Side-chain changes in a nanobody against a CENP-V/GFA domain protein

The target was a CENP-V/GFA domain-containing protein from Alphaproteobacteria, possibly a single domain of it. Its site consisted mainly of loops and strands, with aromatic and aliphatic side chains lying among charged ones.

Target sequence: MKGHCHCGAVRWQSDGKVAWSCYCHCADCRRNCAAPVTAFFGLPHESVTWSGDAPRIYRSTDRVERLFCGTCGTQMAYRNADDRVNIHLYTATLEDPSALPPRFHVFHTARLPWLDLQDDLPRFDRTAG

Starting nanobody sequence: QVQLVESGGGMVQPGGSLRLSCAASGFTFSEHEMAWVRRAPGKGPEWVSTIGSKEGKGYYADSVKGRFTISRDNAKNTLYLQMNSLKPEDTALYYCARFVMELFFYDDDLSDYWGQGTQVTVSS

In silico complex, binder last:
Amino acid sequence: MKGHCHCGAVRWQSDGKVAWSCYCHCADCRRNCAAPVTAFFGLPHESVTWSGDAPRIYRSTDRVERLFCGTCGTQMAYRNADDRVNIHLYTATLEDPSALPPRFHVFHTARLPWLDLQDDLPRFDRTAG
Amino acid sequence: QVQLVESGGGMVQPGGSLRLSCAASGFTFSEHEMAWVRRAPGKGPEWVSTIGSKEGKGYYADSVKGRFTISRDNAKNTLYLQMNSLKPEDTALYYCARFVMELFFYDDDLSDYWGQGTQVTVSS
């Protein structure tokens, strides 16, 4: 699978197995992506190869890095030091985002009250514990 | 090791009720979100309901809204599913599951995350 930023300067590819795919309603993802909800999926860290320009890194906390294109600003990925297995990639960066639909919702209690997605997907208050 | 043991299934006529229970051990139950998943004959797994770890807020698939109620007792490490107004379409093997993010993406056997199931059969 392959993806890129809006301008094409930052590109990624992976032959890794997708671990999960979901909607995220949390306030941090909304602020970071300037969107009312985001979608992301998990791939093994080592399976992701970056090409073109290197993504820039915004360290939003001691544990969290947010990768973006330095030219066009597209938010590409999220990695958390507490998740040693998977990097999170934003679904909208896929060449074909329709091929990897979300399968559940996380941080659902943080959703904007005017956003009401009509699906039968599982809803969770957070990602774990 | 994580163990989930479902019980309370059985045979019931349409319109009947059953209460499923799931005894949990091997993890800090009160810190985890929990789910009920069902598998009808010849079909893949279908999400039924989820419940948050602390407030006990329940979410439901559209097919069961208004008929099923999920609850938990963190002092007893037990998850429940009250099923009312049962329909033949509810016939399935019902599993208790601890939420992990992989649970709802794979069709593979994830037995480490599921119990063994309890059969619910609704027939006239």
């Amino acid at each position: 699978m392959k993806g890129h930023c809006h301008c094409g300067a930052v590109r990624w590819q992976s032959d890794g197995k997708v671990a999960w795919s979901c909607y995220c309603h949390c306030a941090d993802c909304r602020r970071n992506c300037a969107a009312p909800v985001t979608a992301f999926f998990g791939l093994p860290h080592e399976s992701v190869t970056w090409s073109g320009d290197a993504p820039r890194i915004y360290r939003s906390t001691d544990r969290v890095e947010r990768l973006f294109c330095g030219t066009c600003g597209t938010q590409m990925a999220y990695r958390n030091a507490d998740d040693r297995v998977n990097i999170h990639l934003y679904t909208a960066t896929l060449e074909d985002p329709s091929a990897l639909p979300p399968r559940f919702h996380v941080f659902h209690t943080a959703r904007l009250p005017w956003l009401d997605l009509q699906d039968d997907l599982p809803r969770f208050d957070r990602t774990a514990g | 090791q994580v163990q989930l043991v479902e019980s309370g299934g059985g045979m019931v006529q349409p319109g009947g009720s059953l209460r499923l229970s799931c005894a949990a051990s091997g993890f800090t139950f009160s810190e985890h979100e929990m789910a009920w998943v069902r598998r009808a004959p010849g079909k893949g797994p279908e999400w039924v309901s989820t419940i948050g770890s602390k407030e006990g807020k329940g979410y439901y698939a559209d097919s069961v809204k208004g008929r099923f109620t999920i609850s938990r007792d963190n002092a007893k490490n037990t998850l429940y599913l009250q099923m009312n107004s049962l329909k033949p379409e509810d016939t399935a093997l019902y599993y208790c599951a601890r939420f992990v993010m992989e649970l709802f993406f794979y069709d593979d056997d994830l037995s480490d995350y599921w119990g063994q199931g309890t059969q619910v059969t609704v027939s006239s």

Residues are numbered sequentially along each chain, not by an antibody convention. All structures and effects came from computation, not from experiment.

In trial 1, leucine in place of the binder's Phe104, in CDR3, probably impaired binding severely. The ring had rested against the target's own Phe104, Pro122 and Phe124, and the variant could not be placed reliably. Leucine is hydrophobic too, but may have been too small to cover this patch.

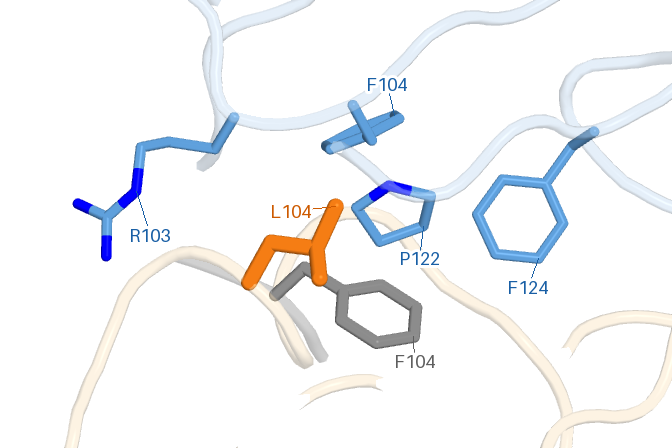
Leucine in place of binder Phe104, laid onto the earlier pose, with the old side chain gray, the new one orange and target Phe104, Pro122 and Phe124 blue. Here and below, any dashes link polar atoms that lie close in one sampled model; the discussion ignores those that don't recur across predictions.

Trial 2 put glutamine in place of Met101, also in CDR3, and was expected to make binding far weaker. Methionine had touched target Trp20, Phe104 and Thr127, whereas glutamine gave no dependable model of the complex. Its polar amide presumably suited those aromatic neighbours poorly.

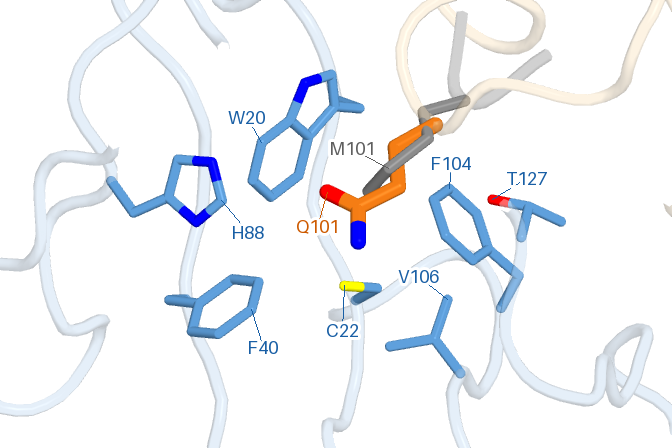
Glutamine in place of Met101, with target Trp20, Phe104 and Thr127.

With aspartate in place of Glu33 in CDR1, the complex in trial 3 was predicted to form more readily. Both acids lay against target Phe124 and Asp125 and hydrogen-bonded to the backbone of Asp125 and Arg126. In this model the shorter one avoided the negative charge of Asp125, while binder Glu55 and Phe99 gained contact with target Thr109 and Val106, respectively. Aspartate may have fitted the backbone more comfortably, and it was carried forward.

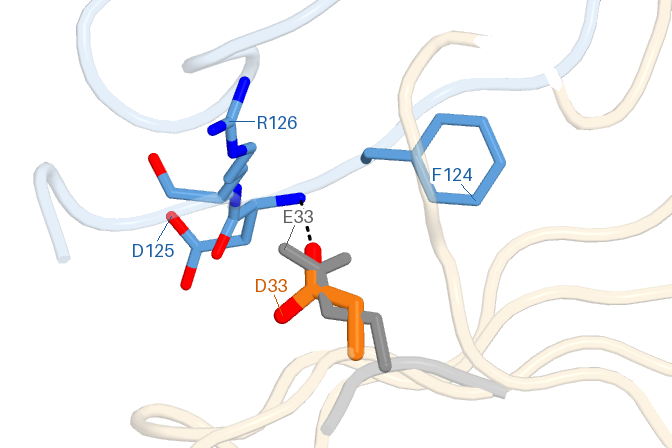
Aspartate in place of Glu33, with target Phe124, Asp125 and Arg126.

Isoleucine in place of Met101, in trial 4, seemed to hurt predicted binding badly. Methionine had been lying against target Trp20, Phe104 and Val106, and no convincing arrangement emerged without it. A side chain that branches near the backbone may have lacked the necessary reach.

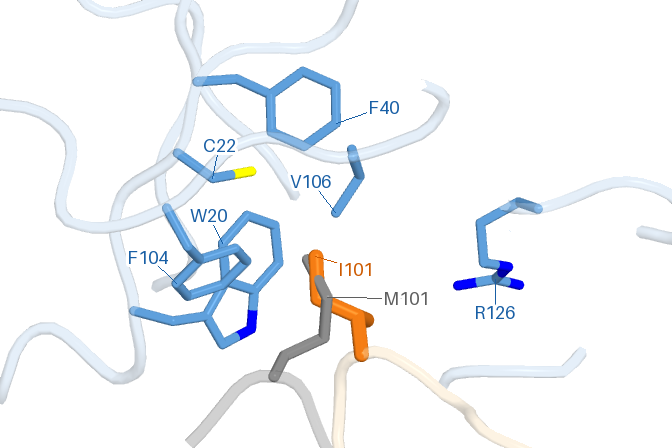
Isoleucine in place of Met101, with target Trp20, Phe104 and Val106.

With phenylalanine in place of Met101 in trial 5, modelled binding was weaker than for the running best. The ring kept target Trp20 and Phe104 but exchanged Val106 for Thr127 and Ala128. The penalty was milder than for glutamine or isoleucine, suggesting that hydrophobic reach mattered and that flexible methionine supplied it best.

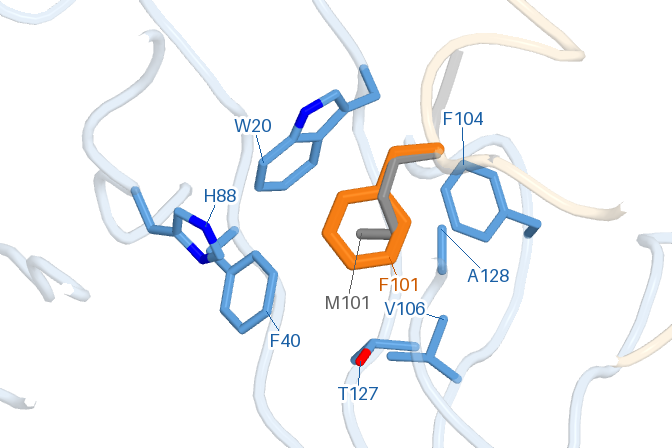
Phenylalanine in place of Met101, with target Trp20, Phe104, Thr127 and Ala128.

The variant in trial 6, with serine in place of Tyr59 in CDR2, was computed to have much lower affinity. Tyrosine had leaned on target Arg123, and the serine variant had no trustworthy placement. An aromatic ring offers arginine a broad surface, which serine probably could not replace.

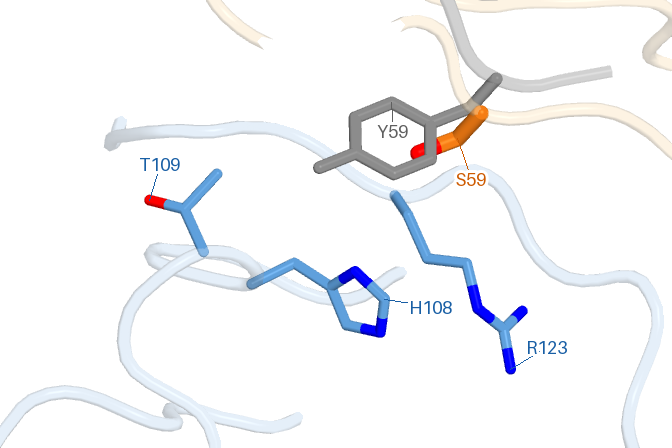
Serine in place of Tyr59, with target His108, Thr109 and Arg123.

In trial 7, valine in place of Asp33 probably impaired binding greatly. Aspartate had hydrogen-bonded to the target backbone at Asp125 and Arg126, which a valine side chain cannot do. That loss was a plausible cause, although the new complex was too uncertain to inspect.

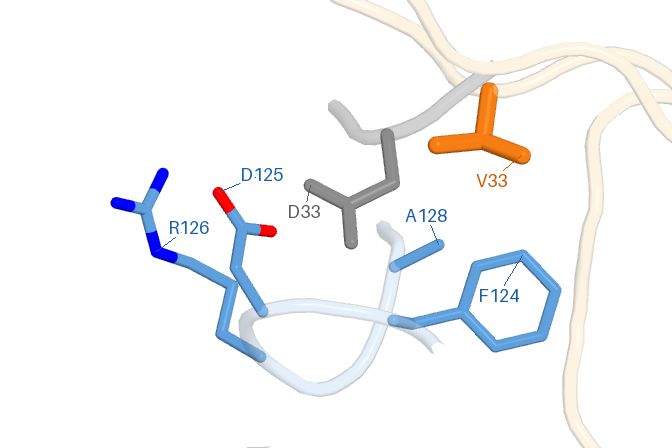
Valine in place of Asp33, with target Phe124, Asp125 and Arg126.

Trial 8 put serine in place of Lys57 in CDR2 and was expected to make binding tighter. Neither residue touched the target consistently. Elsewhere, binder Trp47 gained contact with target Asp120, and binder Asp33 stopped resting against target Asp125. These shifts did not clearly explain the gain, but Ser57 joined Asp33 in the running best.

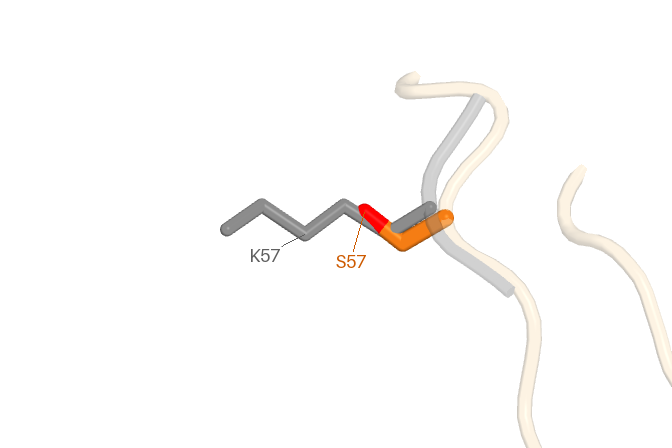
Serine in place of Lys57, with no target residue near enough to draw.

With asparagine in place of Gly52 in CDR2, the complex in trial 9 was predicted to form far less readily. Glycine had only grazed target Asp125, and the variant found no reliable position on the target. There may have been little room for a side chain here.

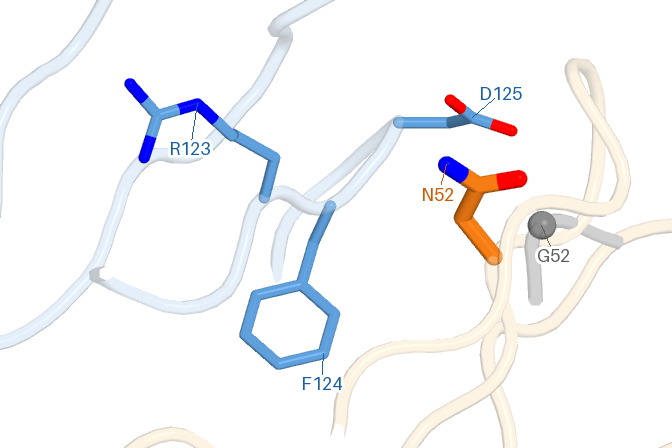
Asparagine in place of Gly52, with target Arg123, Phe124 and Asp125.

Isoleucine in place of Met101, repeated in trial 10 with Ser57 present, again seemed very harmful to predicted binding. Methionine had reached target Trp20, Phe104, Val106 and Thr127, but isoleucine retained only Trp20, and binder Glu102 lost its own contact with that ring. This supported the inference that isoleucine was too short.

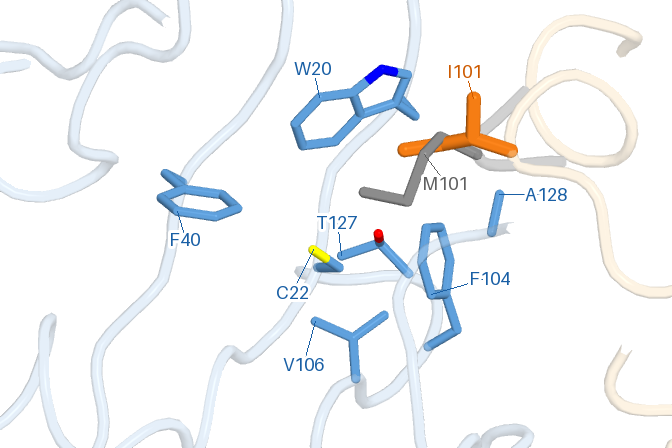
Isoleucine in place of Met101, with target Trp20, Phe104, Val106 and Thr127.

With tryptophan in place of the binder's Phe104 in trial 11, modelled binding was stronger than for the running best. Its partners remained target Phe104, Pro122 and Phe124. The larger ring probably covered the same patch more fully, consistent with the poor result for leucine. Trp104 was kept alongside Asp33 and Ser57.

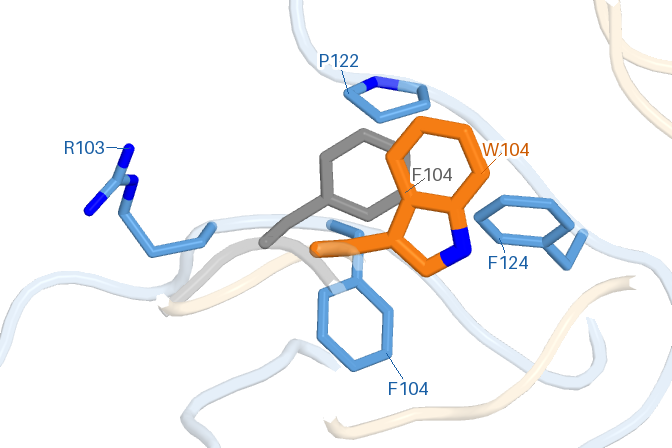
Tryptophan in place of binder Phe104, with target Phe104, Pro122 and Phe124.

The variant in trial 12, with aspartate in place of Tyr59, was computed to have sharply reduced affinity. In the running best, tyrosine lay against target His108 and Arg123 and hydrogen-bonded to His108 and Asp125. Aspartate kept the His108 bond and the Arg123 contact, but set a like charge beside Asp125 instead of bonding to it. Framework residues Trp47 and Asp62 also lost their hydrogen bonds to target Asp120, although binder Trp47 and Thr50 now pressed on target Arg123. Repulsion and loss of the ring may together have shifted the binder.

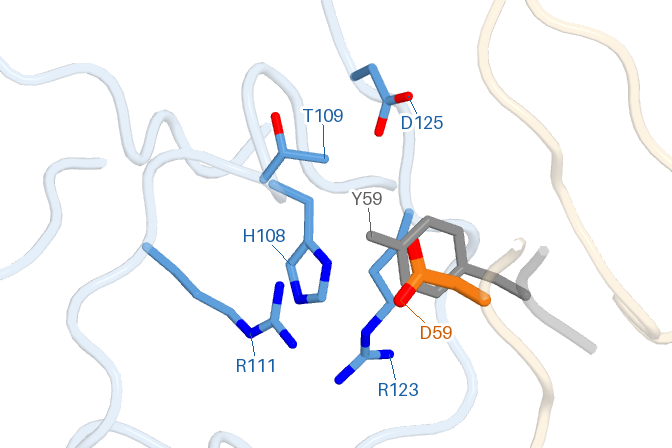
Aspartate in place of Tyr59, with target His108, Arg123 and Asp125.

In trial 13, serine in place of Phe105 in CDR3 probably made little difference to binding. Phenylalanine had touched target Val18 through Ser21, Leu100 and Arg103, with a backbone hydrogen bond to Arg103, whereas serine merely brushed Ala19 and Arg103. The contacts did not explain why so large a loss was tolerated, a reminder that a well-connected residue need not be essential. Phe105 stayed.

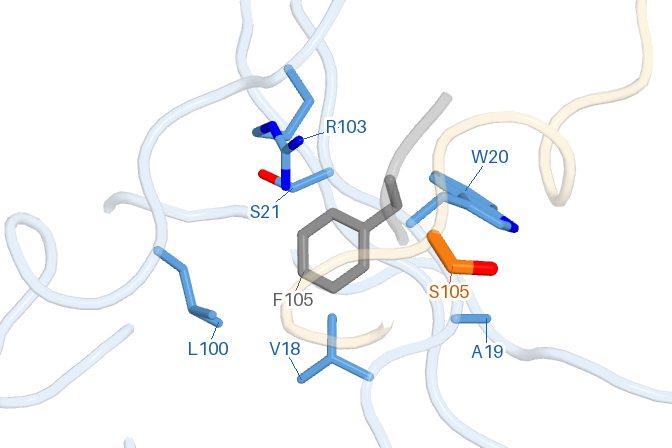
Serine in place of Phe105, with target Val18, Ala19, Trp20 and Arg103.

Trial 14 put serine in place of Lys54 in CDR2 and was expected to leave binding about the same. Lysine had been near the like charge of target Arg126, and serine made no lasting contact. Any repulsion was presumably small, since flexible lysine can turn toward water. The change was not kept.

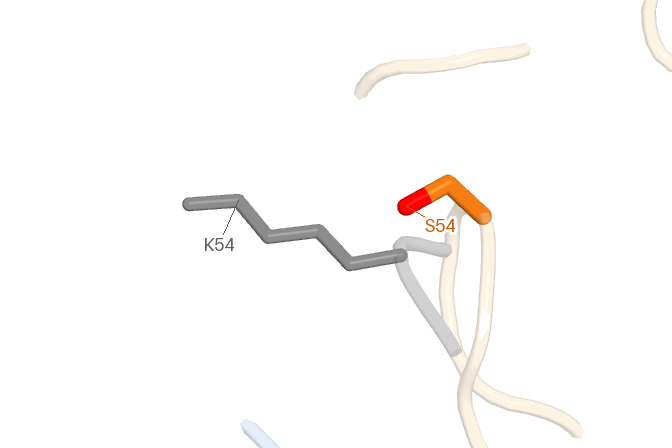
Serine in place of Lys54, with the old binder laid onto the new pose and no target residue near enough to draw.

With asparagine in place of Gly52, now alongside Trp104, the complex in trial 15 was again predicted to form much less readily. Asparagine pressed against target Asp125, which glycine had scarcely reached, but binder Trp47 and Thr50 lost their hydrogen bonds to the target backbone at Asp120 and Arg123, respectively. The added bulk may have wedged this loop away from the binder.

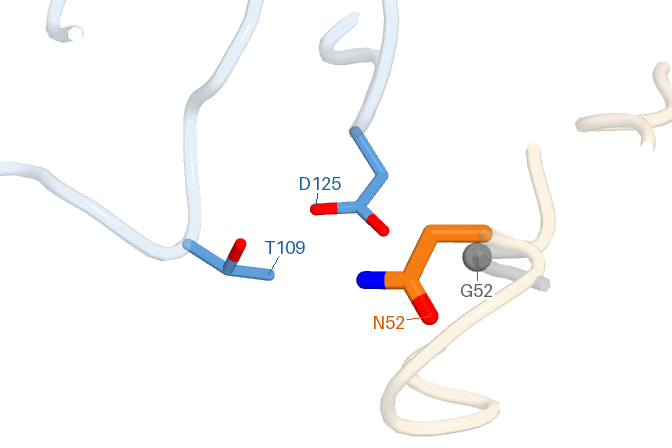
Asparagine in place of Gly52, with target Thr109 and Asp125.

Glutamate in place of Asp33, restoring the starting residue in trial 16, seemed to hurt predicted binding greatly. It kept the hydrogen bonds to the target backbone but no longer rested against Arg126. Binder Glu31 and Trp47 lost their respective hydrogen bonds to target Arg126 and Asp120, and binder Phe105 parted from target Ala19. Here both acids sat near the charge of target Asp125, so length was a likelier explanation than repulsion.

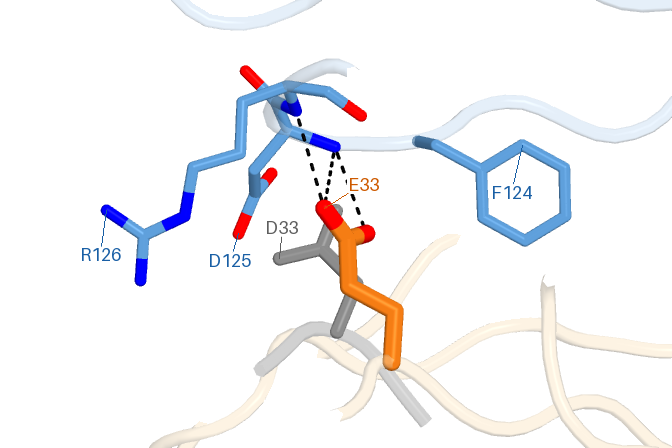
Glutamate in place of Asp33, with target Phe124, Asp125 and Arg126.

With lysine in place of Asp33 in trial 17, modelled binding was far weaker than for the running best. No credible complex emerged, even though a positive charge might have attracted target Asp125. Lysine is long and its charged tip cannot accept hydrogen bonds, so it probably could not reproduce aspartate's hold on the target backbone.

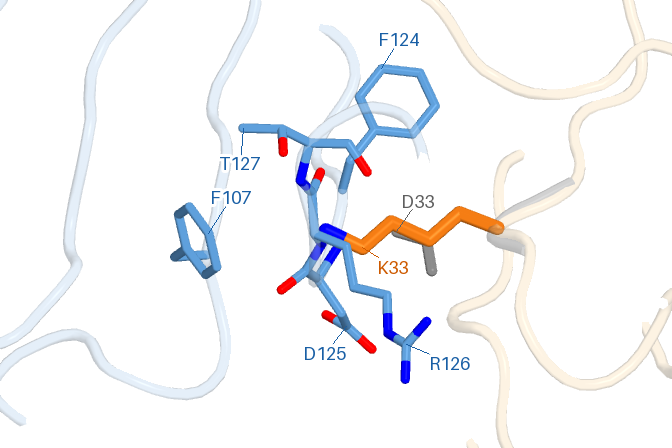
Lysine in place of Asp33, laid onto the earlier pose, with target Phe124, Asp125 and Arg126.

The best design overall was that of trial 11, which carried Asp33, Ser57 and Trp104. It was predicted to bind far better than the starting nanobody, and its interface was modelled with moderate confidence.

Final nanobody sequence: QVQLVESGGGMVQPGGSLRLSCAASGFTFSEHDMAWVRRAPGKGPEWVSTIGSKEGSGYYADSVKGRFTISRDNAKNTLYLQMNSLKPEDTALYYCARFVMELWFYDDDLSDYWGQGTQVTVSS

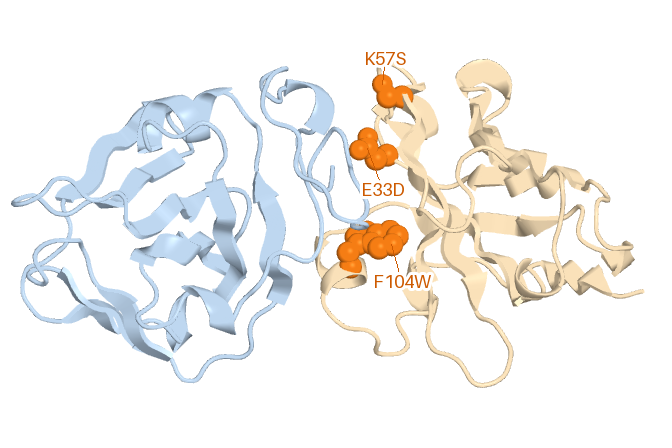
The whole final complex, with the target pale blue, the binder pale orange and the side chains that differ from the start as orange spheres.

The predictions favored a binder that held the target loop from Asp120 to Arg126 with hydrogen bonds and covered the nearby aromatic surface. On the binder, this meant a short acid at position 33 and tyrosine at 59, supported by Trp47, Thr50 and Asp62, which were never varied. In CDR3 it meant long, flexible methionine at 101 and a large aromatic ring, preferably tryptophan, at 104. Serine was preferred to lysine at 57 and tolerated at 54 and 105. The predictions argued against glutamate, valine or lysine at 33, asparagine's bulk in place of Gly52, small polar residues at 59, polar, branched or aromatic replacements at 101, and a smaller aliphatic side chain at 104.